# Mutating an antibody against a response regulator receiver protein

The target is a response regulator receiver protein from Sphingobacteriaceae.

Target sequence: MTKKKTMLYVEDDSEMQGLIMDILDYEGIEVIMDTGKNLYRLLDEHEVGMILMDENLRWCQGSDLCKQLKSLSNYQHVPVIMISGLWDIPSIALECGADGYIRKPFDMYDIMSTINLHYAHS

Starting antibody Fv, numbered sequentially along each chain: VH: QVQLVESGGGVVQPGRSLRLSCAASGFTFRYSEMHWVRQAPGKGLEWVAVIESNENFKSYIESVKGRFTISRDNSKNTLYLQMNSLRVEDTAVYYCALDQNTFGDSSYNWGQGTLVTVSS VL: DVVMTQSPLSLAVTLGQPASISCRSTQSVKHALGVNALNWFQQRPGQSPRRLIYKASDRDSGVPDRFSGSESGTDFTLKISRVEAEDVGLYYCMQDYHEPWTFGQGTKVEIK

In silico complex, binder last:
């Protein structure tokens, strides 16, 4: 049985929030937003099927948060997709244990193809 | 460019109700985390409530739980605070507030506030 | 609740001289990666508050560099390197890690 799960989008930039949320909402995906402050509470309170994680958060680097999440047995199996404009995002994603990445700039196809690939493997 | 404008304050008797509104513009309201903060006359700031972008997530200070309800209407870019069973100690200027980051431009935005006076 | 305690509650400073305000929390306000959720706000007479500092030491956009924040454990300090006339007002620390989010009592800064 294929069941859409809630996506957790971690981003604190208001323009990126608007852009990506509009794409996900257009595709009918249920999304919870976080700026990086409430990650573990939201993971505990919801059945989160995937995390989209921006690298640049005011609080921290998203890759550090991903690395911490992947080190914890209760959370290590949640797919994490990193989002960044950094040229070395493939290396960052590999080092932090992310399941994939989306390079900025992107379009709806880039986002959706990456999401669909990793849902197919879960 | 962010603008937050509170309205709905006034003078009411204890036990009555008021609804505050915060009209928002200049940012993508539906994805923002919105706060109410109050300041009693001559006193300090007190956080009151938050509503997250997922409007099912709300939190309040203990003294207002069960009496105040924070809500939002994303189609109208408006934040609300329904205040029931008002007490004299709820007398304050009420601000809506937004912590925001746009391409590294970090800011905490406040409205001008609306005065609620609860007195017999 | 986390109690934020400011010292002093009132401070009279000569123009051009430094000012320092302390804030202490009753418990750690660090997020998961060790970042302090500690903010400093300024409220000029008759105005809405504005944030000066977040993460204990990072300035908000447009805040002059004469304002700086520092931390040591649960002790936090706001410094104004050279007080100007427009710095008169109330200053609050605030933690936004533990609900309910809480402010210090405020420090009134005035020119003597």
């Amino acid at each position: 049985m294929t069941k859409k799960k809630t996506m957790l989008y971690v981003e604190d930039d208001s323009e990126m929030q608007g852009l990506i949320m509009d794409i996900l909402d257009y595709e009918g995906i249920e999304v919870i937003m976080d700026t990086g402050k409430n990650l573990y509470r939201l993971l505990d309170e919801h059945e989160v099927g995937m995390i989209l994680m921006d690298e640049n958060l005011r609080w921290c680097q998203g890759s550090d948060l991903c690395k911490q999440l992947k080190s914890l047995s209760n959370y290590q199996h949640v797919p994490v997709i990193m989002i960044s404009g950094l040229w070395d995002i493939p290396s960052i994603a590999l080092e932090c244990g992310a399941d994939g990445y989306i390079r900025k700039p992107f379009d709806m196809y880039d986002i959706m193809s990456t999401i669909n690939l990793h849902y197919a493997h879960s | 460019q962010v603008q937050l404008v509170e309205s709905g304050g006034g003078v009411v008797q204890p036990g009555r109700s008021l609804r505050l509104s915060c009209a928002a513009s200049g940012f993508t309201f539906r994805y923002s985390e919105m706060h109410w903060v109050r300041q009693a006359p001559g006193k300090g700031l007190e956080w009151v409530a938050v509503i997250e972008s997922n409007e099912n997530f709300k939190s309040y200070i203990e003294s207002v739980k069960g009496r105040f309800t924070i809500s939002r209407d994303n189609s109208k870019n408006t934040l609300y605070l329904q205040m029931n069973s008002l007490r004299v100690e709820d007398t304050a200027v009420y601000y809506c507030a937004l912590d925001q980051n746009t391409f590294g431009d970090s800011s905490y935005n406040w409205g001008q506030g609306t005065l609620v006076t609860v007195s017999s | 609740d986390v109690v934020m305690t400011q010292s002093p509650l009132s401070l009279a400073v000569t123009l051009g001289q430094p000012a320092s305000i302390s804030c202490r929390s009753t418990q750690s306000v660090k997020h998961a990666l060790g970042v302090n959720a500690l903010n400093w706000f300024q409220q000029r007479p008759g105005q809405s508050p504005r944030r000066l500092i977040y993460k204990a030491s990072d300035r908000d956009s447009g805040v002059p560099d004469r304002f700086s924040g520092s931390e040591s454990g649960t002790d936090f300090t706001l410094k104004i390197s050279r007080v100007e006339a427009e710095d008169v007002g109330l200053y609050y620390c605030m933690q936004d890690y533990h609900e309910p989010w809480t402010f210090g009592q405020g420090t009134k800064v005035e020119i003597k």

Every structure and change in binding described here is a computed prediction, not a measurement.

## 1. Light-chain A32L

The backbone of light-chain A32, in CDR-L1, hydrogen-bonds to target Q68. Which direction does predicted binding move with A32L?

Result: Nowhere; it stays about flat. Leucine rests against target Y40 and the Q68 bond disappears, apparently an even trade. The starting design remains the incumbent, the best so far.

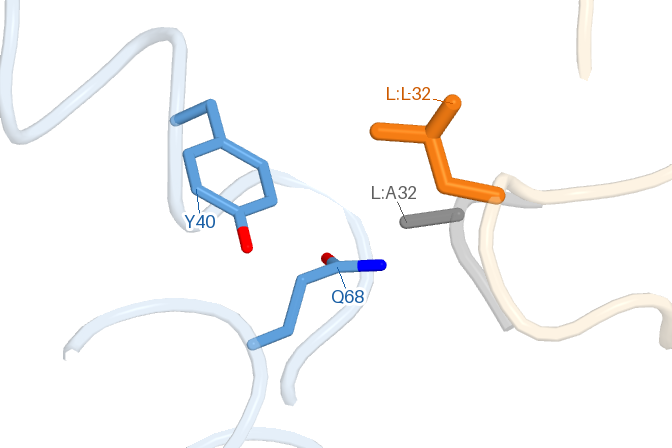
Light-chain A32L near target Y40 and Q68, with the old side chain gray, the new one orange and target residues blue. Dashes in these pictures mark polar contacts in a single prediction; only those that persist from model to model count as bonds in the text.

## 2. Heavy-chain D105Q

Heavy-chain D105, in CDR-H3, has no lasting contact with the target. Does the D105Q variant gain or lose predicted affinity?

Result: Neither; it is essentially unchanged, and the incumbent stays. Glutamine also makes no lasting contact, although light-chain A32 now meets target Y40. The charge here seems to matter little.

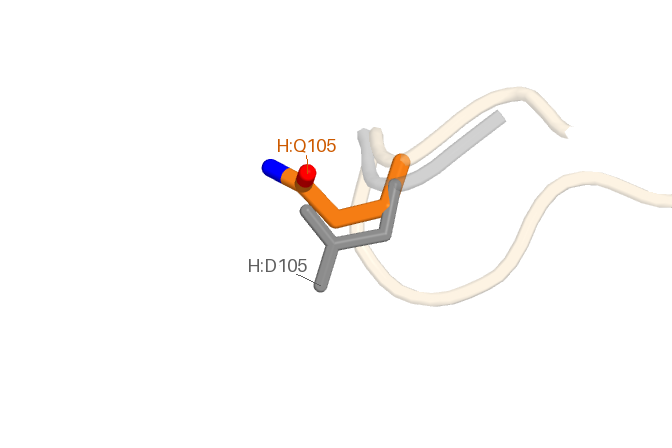
Heavy-chain D105Q, with no target residue near enough to draw.

## 3. Heavy-chain F103N and light-chain L33Q/D96E

Heavy-chain F103 (CDR-H3) lies against target E15 and makes a backbone hydrogen bond to D13. Light-chain L33 (CDR-L1) nestles among target C60, D64, L65 and Q68, while light-chain D96 (CDR-L3) forms a salt bridge with target K37. Is the modelled effect of these mutations on affinity enhancing, neutral or detrimental?

Result: Strongly detrimental, and the incumbent stays. No reliable binding arrangement emerges. Losing hydrophobic packing is a plausible cause, but no single mutation can be blamed.

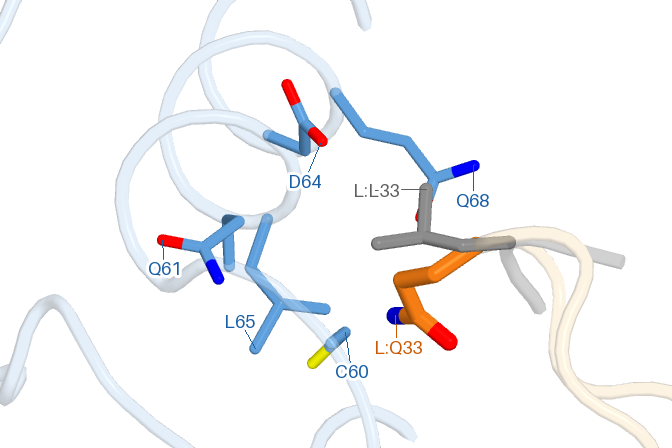
Light-chain L33Q with target C60, Q61, D64, L65 and Q68.

## 4. Heavy-chain N101M

Heavy-chain N101, in CDR-H3, hydrogen-bonds to target D12, bonds to S14 through the backbone and leans on R58. Which way does computed affinity move with N101M?

Result: Sharply downward, so the incumbent holds. The variant cannot be placed on the target with confidence. Methionine lacks asparagine's amide, which probably costs the bond to target D12.

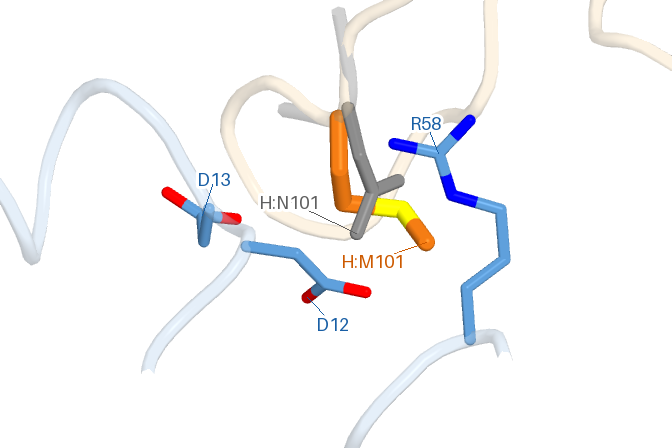
Heavy-chain N101M with target D12, D13 and R58.

## 5. Heavy-chain D99S

Heavy-chain D99, in CDR-H3, forms a salt bridge with target R58. Which direction does predicted binding move with D99S?

Result: Far downward, and the incumbent is kept. The structure of the complex becomes uncertain. Serine, small and neutral, probably offers the arginine neither an opposite charge nor a surface to rest on.

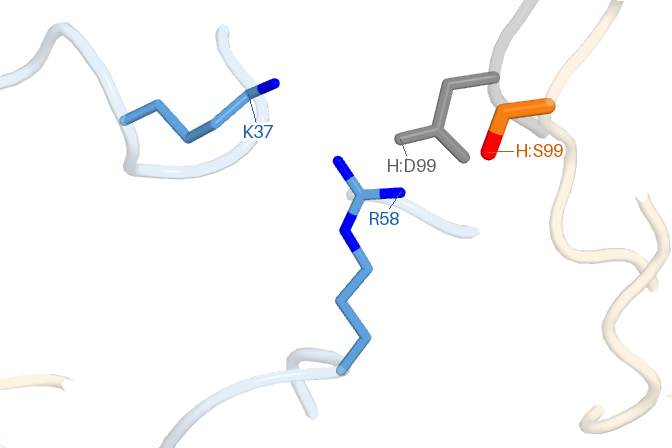
Heavy-chain D99S with target K37 and R58.

## 6. Light-chain Y54E

Light-chain Y54, a framework residue, lies against target R58. Is the Y54E variant expected to gain or lose affinity?

Result: It loses a great deal of predicted affinity, and the incumbent stays. No dependable arrangement appears. Glutamate could in principle pair with arginine, but the broad tyrosine ring may support it better from this position.

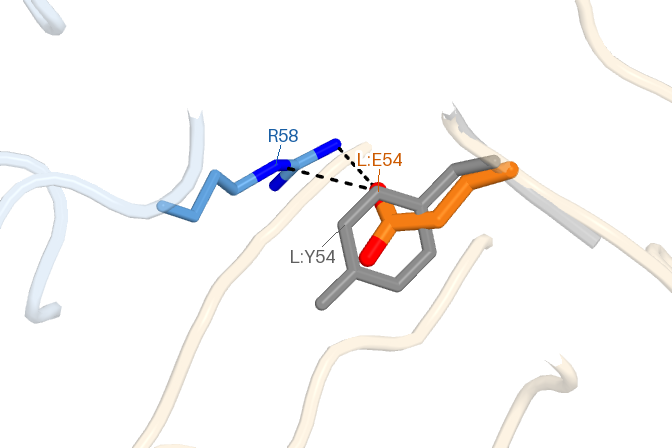
Light-chain Y54E with target R58.

## 7. Heavy-chain Y31Q/F103N/S106H

Heavy-chain Y31 (CDR-H1) covers target G18, M21 and M33 and hydrogen-bonds to D22. In CDR-H3, heavy-chain F103 contacts target D13 and E15, and heavy-chain S106 hydrogen-bonds to target R58. Is the combined effect on modelled affinity enhancing, neutral or detrimental?

Result: Severely detrimental, leaving the incumbent in place. The antibody's position is unresolved. Removing aromatic surface may be responsible, though the mutations are not tested separately.

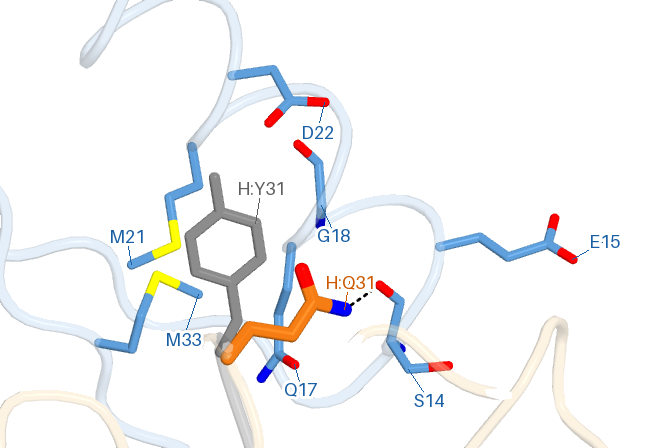
Heavy-chain Y31Q with target residues including G18, M21, D22 and M33.

## 8. Heavy-chain N101S

The incumbent's heavy-chain N101 engages target D12, S14 and R58. Which way does computed affinity move with the small, polar replacement N101S?

Result: Steeply downward, and asparagine is retained. No trustworthy complex is predicted. Since both serine and methionine fall short, the site appears to need asparagine's reach together with its hydrogen bonding.

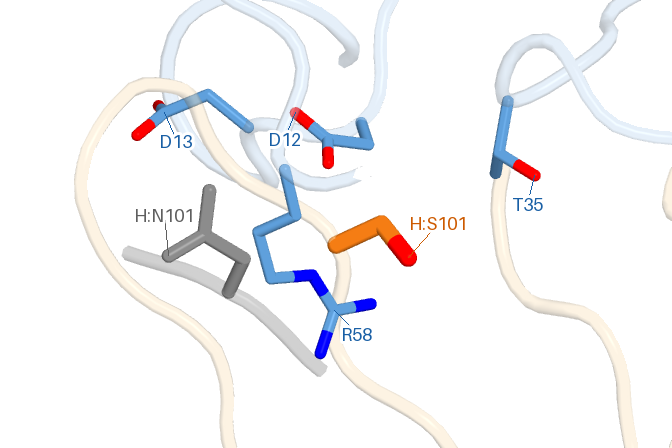
Heavy-chain N101S overlaid on the incumbent's pose, with target D12, D13, T35 and R58.

## 9. Heavy-chain Q100L

Heavy-chain Q100, in CDR-H3, touches and hydrogen-bonds to S14 in a target helix. Which direction does predicted binding move with Q100L?

Result: Downward by a wide margin, so the incumbent stands. The variant has no clear placement. Leucine's side chain cannot hydrogen-bond, which suggests that target S14 needs a polar partner here.

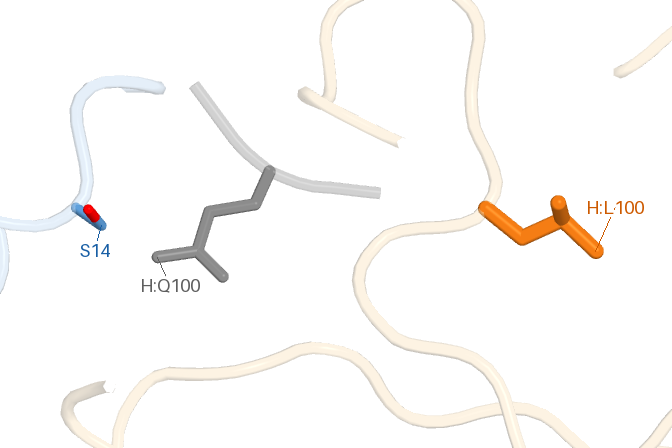
Heavy-chain Q100L overlaid on the incumbent's pose, with target S14.

## 10. Light-chain H31Y

Light-chain H31, in CDR-L1, grazes target K37 and W59. Does the H31Y variant gain or lose predicted affinity?

Result: It gains, and becomes the incumbent. Tyrosine settles against both target loop residues, probably because its larger ring fills space that histidine leaves open.

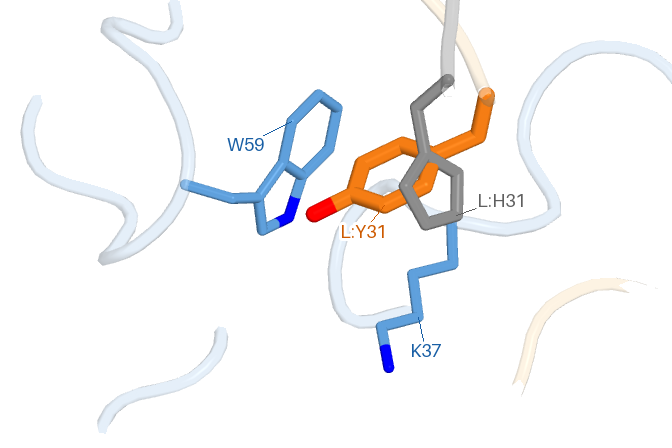
Light-chain H31Y with target K37 and W59.

## 11. Light-chain V35P

Light-chain V35, also in CDR-L1, brushes target W59. Is the effect of V35P on modelled affinity enhancing, neutral or detrimental?

Result: Highly detrimental, and the incumbent stays. Proline sits against target W59, while light-chain L33 loses contact with target D64. These changes hardly explain so large a drop; proline's rigid backbone, which lacks an amide hydrogen, may distort the loop.

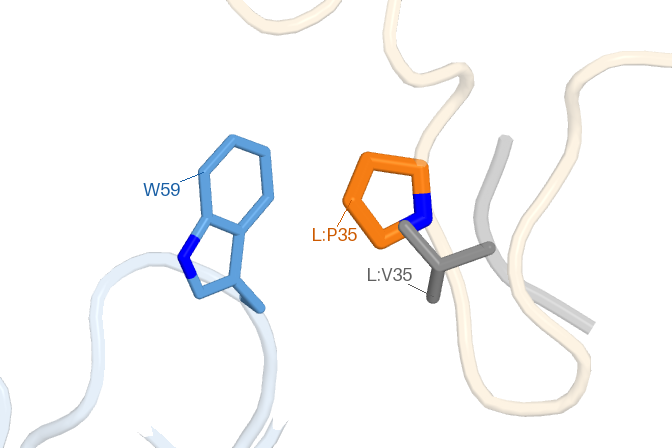
Light-chain V35P with target W59.

## 12. Heavy-chain S106D

Heavy-chain S106, in CDR-H3, hydrogen-bonds to target R58. Which way does computed affinity move with S106D?

Result: Far downward, so the incumbent remains. Despite the opposite charges, no credible complex emerges, and contacts cannot supply a reason. Aspartate may fit poorly or repel heavy-chain D99, which already pairs with that arginine.

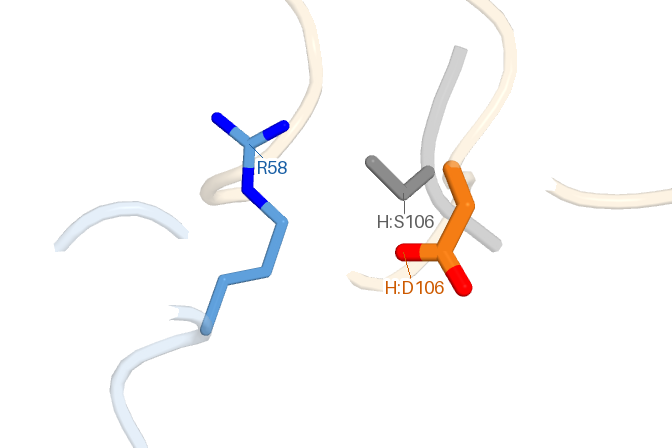
Heavy-chain S106D overlaid on the incumbent's pose, with target R58.

## 13. Light-chain D96T

Light-chain D96, in CDR-L3, forms a salt bridge with target K37. Which direction does predicted binding move with D96T?

Result: Sharply downward, and the incumbent holds. Threonine finds no lasting partner, and light-chain L33 leaves target Q68. Heavy-chain E52 gains a hydrogen bond to target N38 and light-chain K55 meets target R58, but these apparently cannot replace the charge pair.

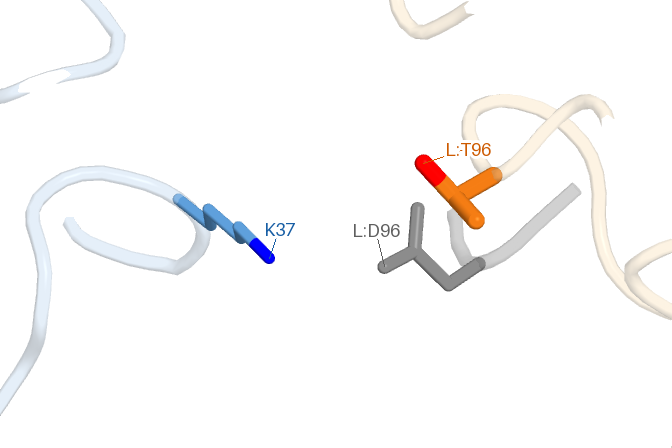
Light-chain D96T with target K37.

## 14. Heavy-chain D99Y/T102V and light-chain W101E

In CDR-H3, heavy-chain D99 pairs with target R58, and heavy-chain T102 hydrogen-bonds to target S14. Light-chain W101, in CDR-L3, has no persistent target contact. Does this variant gain or lose predicted affinity?

Result: It gains, and all three mutations enter the incumbent. Heavy-chain Y99 hydrogen-bonds to target D12 and lies against R58. Heavy-chain V102 only skims target D13, S14 and E15, and light-chain E101 has no steady partner on the target.

The antibody also shifts. Heavy-chain E33 now forms a salt bridge with target R58, and heavy-chain T28 hydrogen-bonds to target E15. Heavy-chain E52 loses its bridge to target R41 and nears the like-charged D34, while heavy-chain Y31 and N101 release target D22 and R58, respectively. Unlike serine, tyrosine may make up for the lost aspartate by supporting the arginine while heavy-chain E33 supplies the charge, but no mutation can be credited alone.

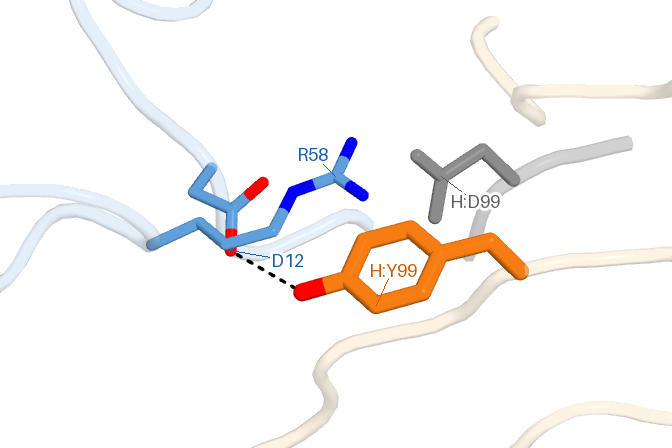
Heavy-chain D99Y with target D12 and R58.

## 15. Light-chain A37Q

Light-chain A37, in CDR-L1, makes no consistent contact with the target. Is the effect of A37Q on modelled affinity enhancing, neutral or detrimental?

Result: Enhancing, and the variant becomes the incumbent. Glutamine hydrogen-bonds to the backbone of target R58 and rests on W59. Light-chain V35 gains a backbone-to-backbone bond with target W59, and light-chain Y31 trades that tryptophan for packing against target L65 and a hydrogen bond to Q68. Heavy-chain S53 loses a bond to target Q17. Glutamine's extra reach probably helps seat CDR-L1 along the target loop.

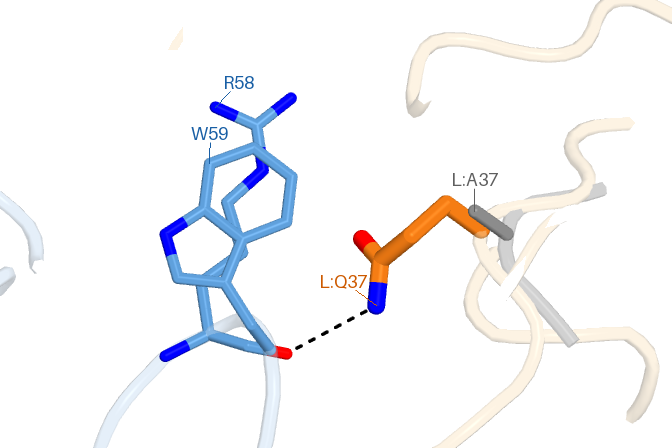
Light-chain A37Q with target R58 and W59.

## 16. Heavy-chain T28N

Heavy-chain T28, in CDR-H1, hydrogen-bonds to target E15. Which way does computed affinity move with T28N?

Result: Nowhere; it roughly stays put, and the incumbent is kept. Asparagine bonds to the backbone of target S14 instead, and heavy-chain R30 loses its salt bridge with target D22. This region seems to tolerate a change of partners.

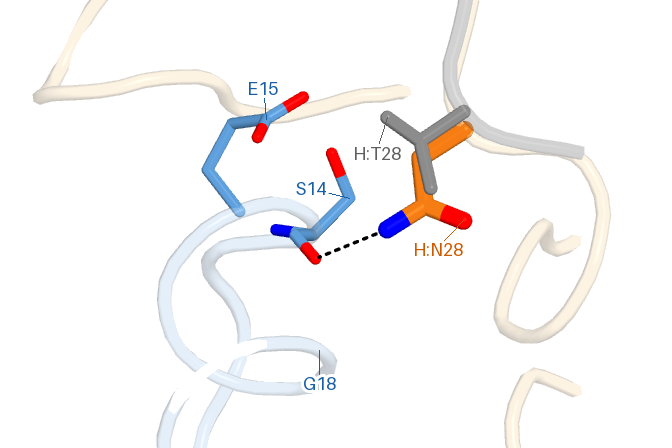
Heavy-chain T28N with target S14, E15 and G18.

## What the target wants from a binder

The overall best is variant 15, predicted to bind far better than the starting design. It carries heavy-chain D99Y/T102V and light-chain H31Y/A37Q/W101E.

Final sequence: VH: QVQLVESGGGVVQPGRSLRLSCAASGFTFRYSEMHWVRQAPGKGLEWVAVIESNENFKSYIESVKGRFTISRDNSKNTLYLQMNSLRVEDTAVYYCALYQNVFGDSSYNWGQGTLVTVSS VL: DVVMTQSPLSLAVTLGQPASISCRSTQSVKYALGVNQLNWFQQRPGQSPRRLIYKASDRDSGVPDRFSGSESGTDFTLKISRVEAEDVGLYYCMQDYHEPETFGQGTKVEIK

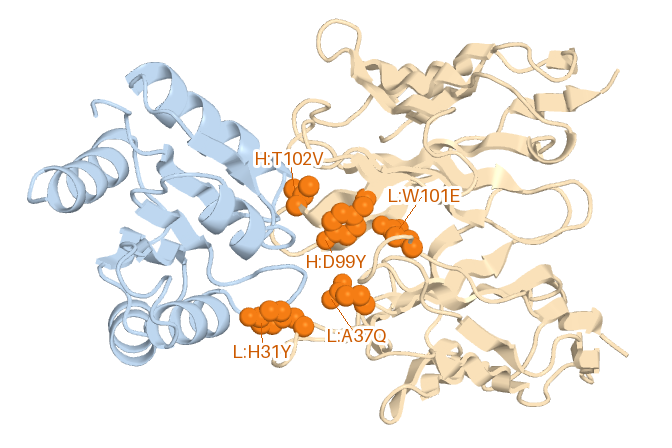
The whole final complex, with the target pale blue, the antibody pale orange and side chains that differ from the start as orange spheres.

Against target D12 and S14, the predictions favor amide side chains at heavy-chain 100 and 101. Around target R58, they favor aromatic packing combined with well-placed acids: heavy-chain Y99, heavy-chain E33 and light-chain D96, whose partner in the final design is R58 rather than K37. Along target R58 to C60 and the nearby helix, they favor longer side chains that both pack and hydrogen-bond, namely tyrosine at light-chain 31 and glutamine at light-chain 37. Aromatic heavy-chain Y31, F57 and F103 also stay in contact, though their individual worth is untested.

The predictions argue against methionine or serine at heavy-chain 101, leucine at heavy-chain 100, proline at light-chain 35, and small neutral residues at heavy-chain 99 or light-chain 96. They also disfavor acids at light-chain 54 and heavy-chain 106: an opposite charge near target R58 appears useful only where its position suits the arginine.